The binder covered a patch of strands and loops on an OB domain-containing protein from a marine sediment metagenome, extending to the target's C-terminal tail.

Target sequence: MVYQEVNPTTWTYEKEGDFVEGILIRVQSDIGINKAMLYTIETLEGVKDVWGATILDDRMALINVGDKIKITYKGKAKEAKKGKNPAKIFKVEVDKEPIPSTADQ

Starting binder: SVPELLAFIARRIARFRRIEREEPEYAGLAREAIRKLERIAKQVEKEAKQGKGGKQQQKQQKRAEAWFFYFLRRYYRERRRRAAQ

Here is the predicted structure of the unmutated complex.
């Protein structure tokens, strides 16, 4: 028997189109020095933590623990308020109720 | 490759075997998931013996992914339901 430890890693993104997909298993608020949201997702590659951001949090407010979701980075906004970094843009999709085929039973 | 696909399915099965072993209230759901995934693994082995190529392997991998997330979603939804009681 070989045990494999599964530890959360932080999802990072660099390019538009980078995504994380899986089941939302935990939502935490007021985490860390910045009092940010932290979303935990179980994926095919293990458990991933996703730090909140202004646009992402707005999208995630409609999502429940247990939903299958896909979060896609869409780049940064072209315009930013004076003295601030451009907002990070995200698309969040919910898989409503996939029913896999059972034709080979 | 077939060995890599079978290993992928085995890891998905192991996830549900851990649930079955550690969480009796979810063991029935875990066993359903395990039986389905094992059936897919047997189909992969059968198709490999028949010489079927990578298109069929991709089909079986997508099936395994879909069933894995189907049962994983059921598991976490049931956990949320019980936590709300």

The binder's third helix lay across target I23, I25, L44 and P100, while its first helix reached target E42 and L44. All structures and binding changes here were computed, and none was measured experimentally. Each round mutated the reference, the best design so far, and its mutations were dropped unless they improved on it.

In round 1, F8M and A66S rendered the binder less potent at binding in the prediction. F8, in the first helix, had rested on target L44, and methionine made no lasting contact. Serine, like alanine, lay against target P100, so the lost aromatic contact was the more visible suspect.

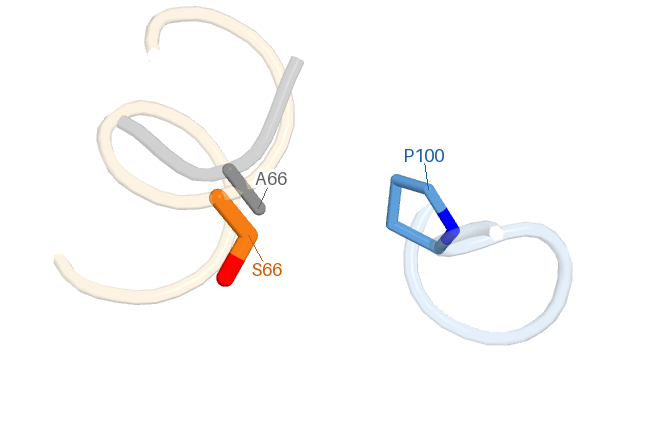
A66S beside target P100, with the old side chain gray, the new one orange and target residues blue. In every panel, a dashed line is a polar contact in that particular model; the text goes by what most predictions agree on, which may be fewer bonds.

In round 2, the R12L and F68W variant was predicted to bind more tightly, and it became the reference. Binder residues 8 and 12 loosened their hold on target L44, but tryptophan in the third helix covered both T43 and L44, where phenylalanine had reached only L44. Its broader ring plausibly suited this loop.

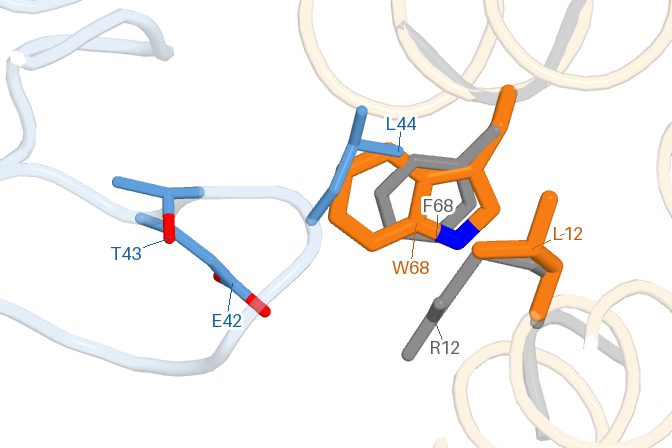
F68W and R12L near target E42, T43 and L44.

For R15Q, R73K and R80Q in round 3, the computed result was weaker binding. The binder's salt bridge from residue 15 to target E42 became a neutral hydrogen bond. The shorter replacements at 73 and 80 gave up hydrogen bonds to the backbone of target D95 and V65, making only packing contacts.

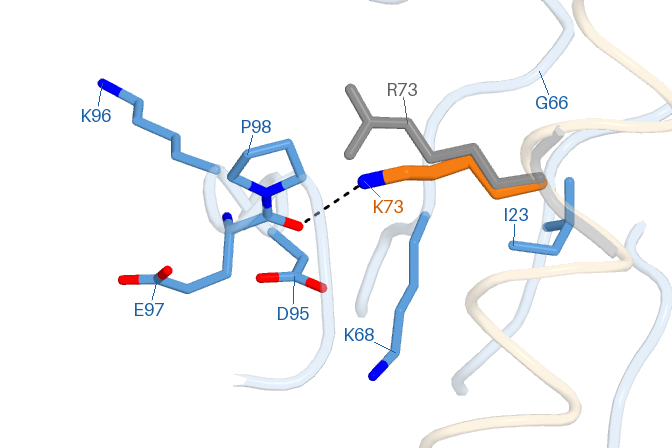
R73K near target I23, D95 and P98.

With round 4's R15L, W67A and Y76A, the target was expected to be held far more weakly. No reliable bound arrangement emerged. The mutations removed the charge facing target E42, a ring on P100, and a tyrosine that covered I23 and I25 while hydrogen-bonding to E42.

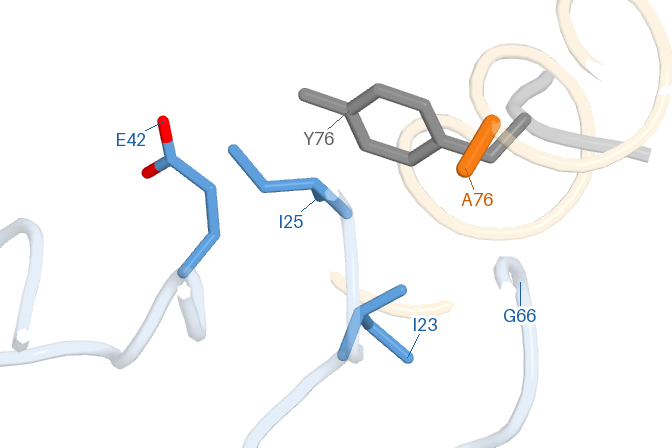
Y76A near target I23, I25 and E42.

W67F, L72Q and R80Y, in round 5, lowered the binder's predicted potency. Phenylalanine still met target P100, and tyrosine traded a backbone hydrogen bond at target V65 for one at I25. Glutamine only grazed target I23 and E42, where leucine had packed, suggesting that this spot preferred a nonpolar side chain.

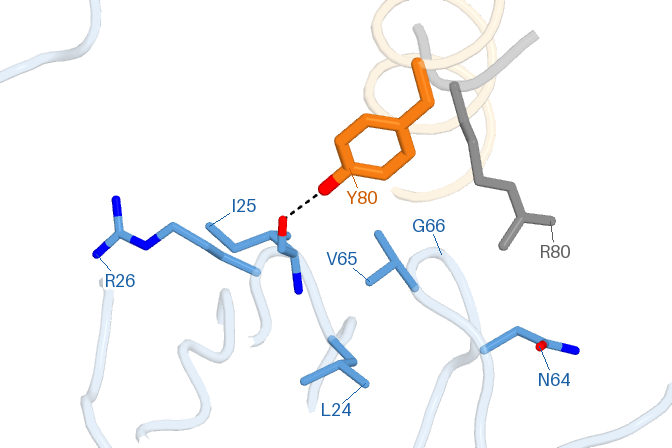
R80Y near target I25 and V65.

In round 6, the complex carrying I40T, R63K and Y76K was modelled as much less tight. Binder position 40 stayed clear of the target, and 63 still skimmed target D104. Lysine at 76 formed a salt bridge with target E42 but left I23, so charge pairing apparently could not replace the ring.

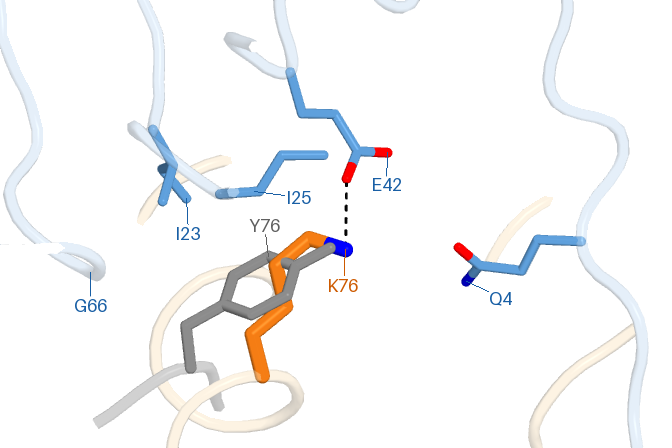
Y76K near target I23, I25 and E42.

Round 7's K36E, I40A and W68Y gave far weaker computed binding. Tyrosine kept target L44 but lost T43, and glutamate lost a faint contact with target Q105. Shrinking I40, in the second helix and away from the target, may have disturbed the binder's own packing.

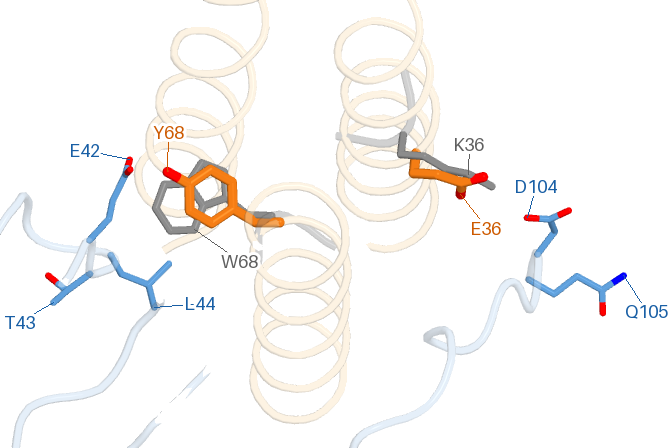
W68Y and K36E with target T43, L44 and Q105.

With K36E, W68F and F69Y in round 8, the predicted hold on the target slackened. The contacts with target Q105 and T43 again disappeared. Tyrosine at 69 preserved the packing on target G22, I23, L44 and K68 and added backbone hydrogen bonds to E21 and L44, without rescuing the combination.

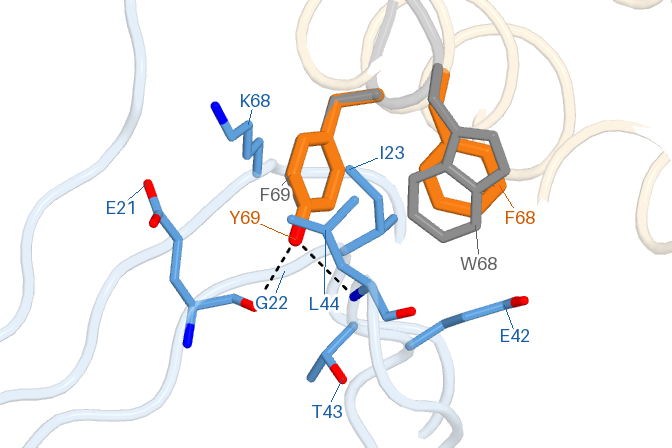
F69Y and W68F near target E21, G22, T43 and L44.

In round 9, A66V and F69M made the binder far less potent, by prediction. Valine pressed more fully on target P100, and methionine touched the same residues as phenylalanine, so the contacts did not explain the drop. A flat ring may fit better over target G22, which has no side chain.

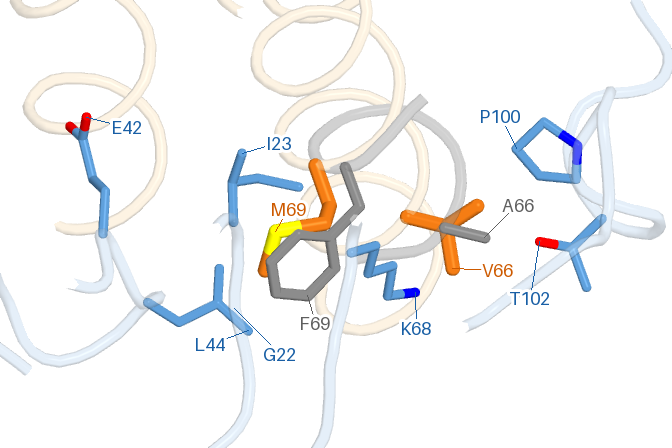
F69M and A66V near target G22, L44 and P100.

Round 10's K62S, Y70W and R73Y variant formed a tighter predicted complex and took over as the reference. Tryptophan spread from target P100 to P98 and I99, while tyrosine exchanged arginine's backbone bond to target D95 for packing on P98. Prolines offer good surfaces for aromatic rings, which may account for the gain. Serine came just within reach of target D104, whose backbone now bonded to binder R63 and W67.

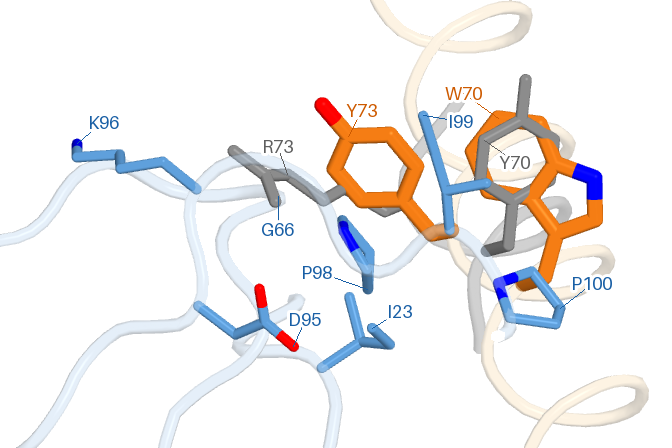
R73Y and Y70W near target P98, I99 and P100.

For R11K, R63V and Y76F, round 11 computed much weaker binding, with no dependable placement of the binder. R11 had only brushed target L44, but valine dispensed with the arginine that bonded to the backbone of target D104 and Q105. Phenylalanine lacked the hydroxyl that had bonded to target E42. Either loss could have mattered.

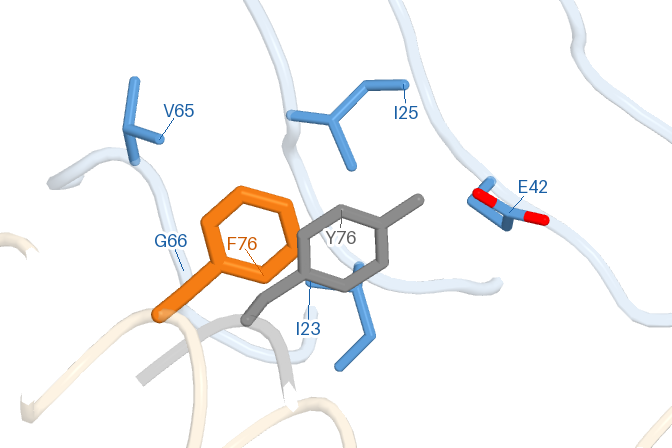
Y76F near target I23, I25 and E42.

With F8A, L12Y and F69L in round 12, the target was predicted to be held far more loosely. Alanine gave up a marginal contact with target L44, and tyrosine merely grazed it, as leucine had. Leucine at 69 kept target L44 but lost G22 and K68, again pointing to a need for a ring.

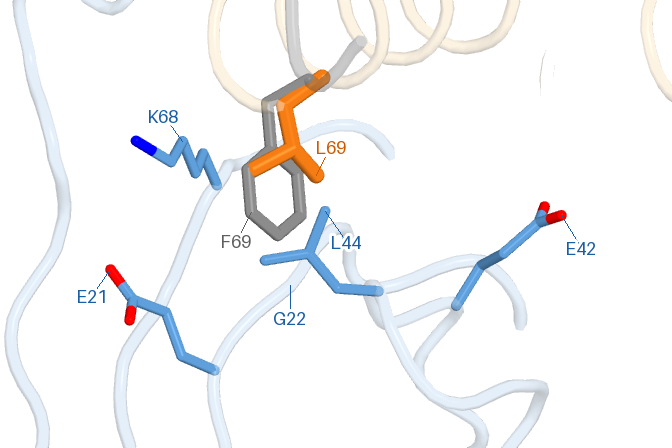
F69L near target G22, L44 and K68.

In round 13, E65N, A66S and R80M raised predicted potency, and the variant became the reference. Asparagine stayed on target L44, and methionine stayed on target V65 without arginine's backbone bond. Serine at 66 packed on target P100 and hydrogen-bonded to D104, as binder S62 now also did. In round 1 the same mutation had made no such bond, so its value probably depended on its neighbors.

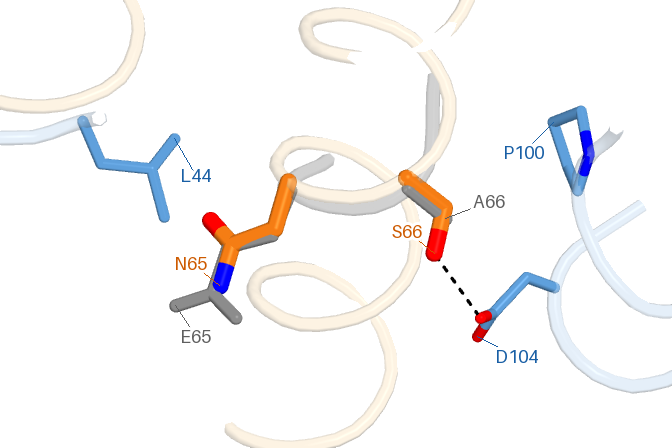
A66S and E65N near target L44, P100 and D104.

Round 14's L12K, L72N and M80I complex was expected to be far less tight. Lysine swapped packing on target L44 for a backbone hydrogen bond, and isoleucine remained on target V65. Asparagine scarcely reached target I23 and E42, echoing the earlier polar replacement of L72.

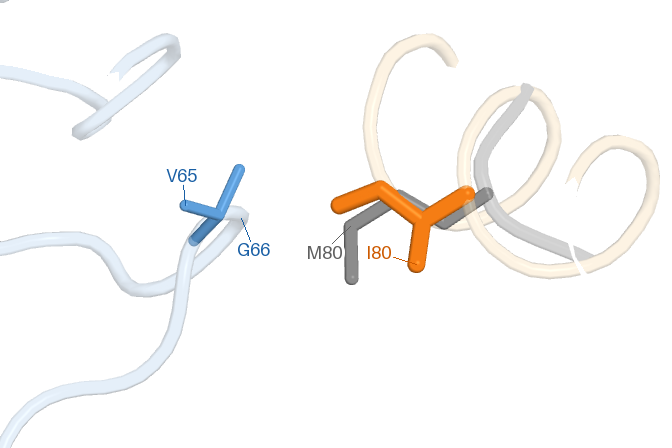
M80I beside target V65 and G66.

In round 15, S62R, W67F and Y76D yielded much weaker computed binding and no trustworthy bound structure. The mutations removed the serine and tryptophan that had hydrogen-bonded to target D104. Aspartate also replaced the ring over target I23 and I25 with a negative charge, probably unwelcome beside E42.

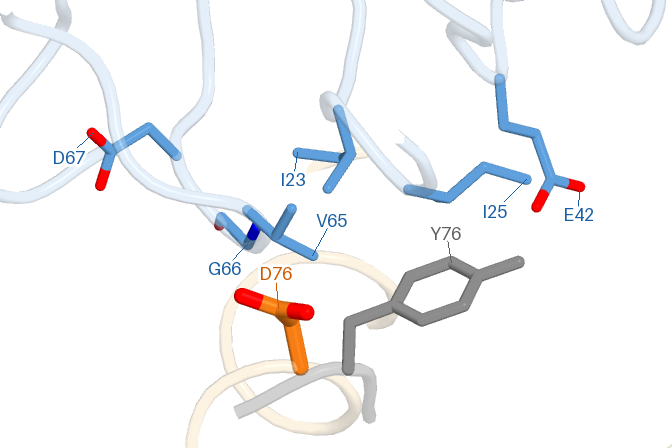
Y76D, laid onto the earlier design's pose, near target I23, I25 and E42.

With R15F and S66L in round 16, the predicted grip weakened sharply, and the binder's position was again uncertain. Phenylalanine could not form the salt bridge to target E42. Leucine had no hydroxyl for target D104 and may have been too bulky beside P100.

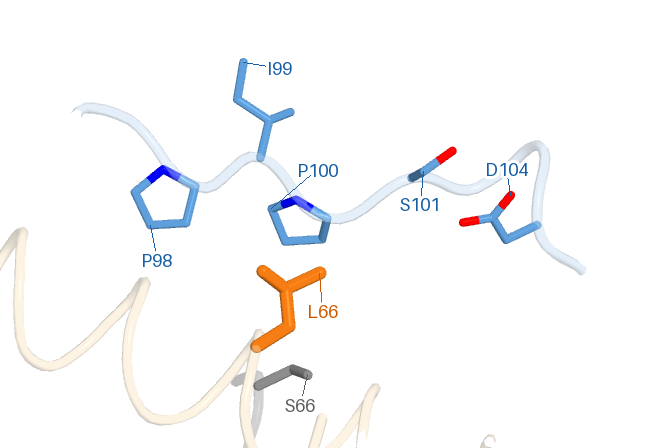
S66L near target P100 and D104.

In round 17, S62K, N65K and W68F left the binder far less potent in the model. Lysine at 62 lost the hydrogen bond to target D104 despite its complementary charge, while lysine at 65 stayed on target L44. Phenylalanine gave up target T43, and binder F8 and L12 came away from L44.

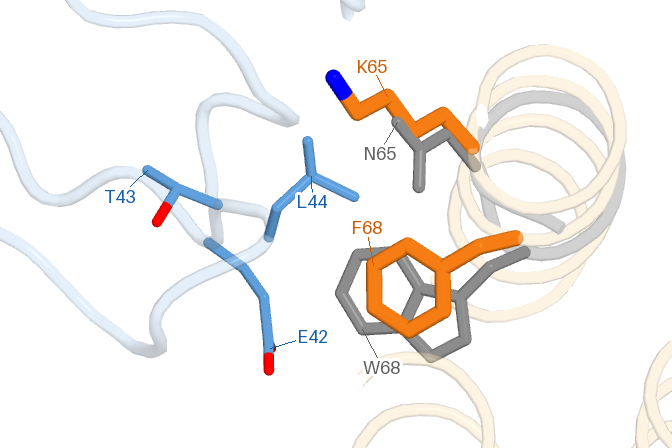
W68F and N65K near target E42, T43 and L44.

The best design came from round 13, carrying R12L, K62S, E65N, A66S, F68W, Y70W, R73Y and R80M. Its interface was modelled confidently, and its predicted binding was far better than that of the starting binder.

Final binder: SVPELLAFIARLIARFRRIEREEPEYAGLAREAIRKLERIAKQVEKEAKQGKGGKQQQKQQSRANSWWFWFLYRYYRERMRRAAQ

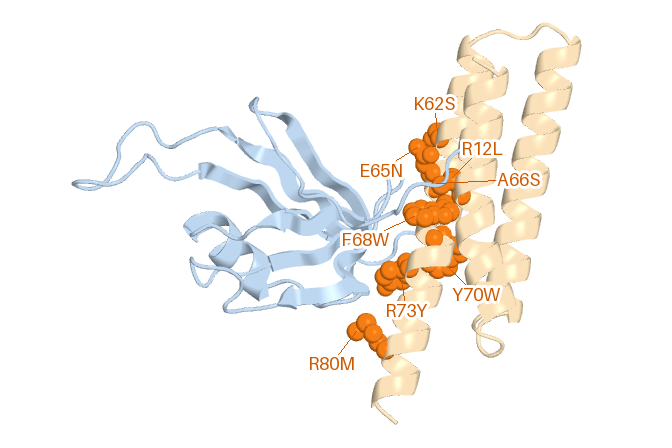
The whole final complex, with the target pale blue, the binder pale orange and side chains that differ from the start as orange spheres.

Because mutations always came in groups, the preferences at single positions remained inferences. The predictions favored an aromatic third helix: W68 on target T43 and L44, F69 over target G22, and W67, W70 and Y73 along the target's proline-rich stretch from P98 to P100. Binder Y76 supplied both a ring for target I23 and I25 and a hydroxyl for E42, and every variant replacing it fared far worse. Nonpolar L72 sat on target I23, with M80 on target V65.

Around this core, the predictions favored binder R15 paired with target E42, small hydroxyl side chains at 62 and 66 facing target D104, and R63 bonding to that residue's backbone. They argued against smaller rings at 68, nonaromatic residues at 69, polar residues at 72, and bulky ones at 62 or 66. Extra salt bridges or hydrogen bonds did not rescue variants that also gave up this packing.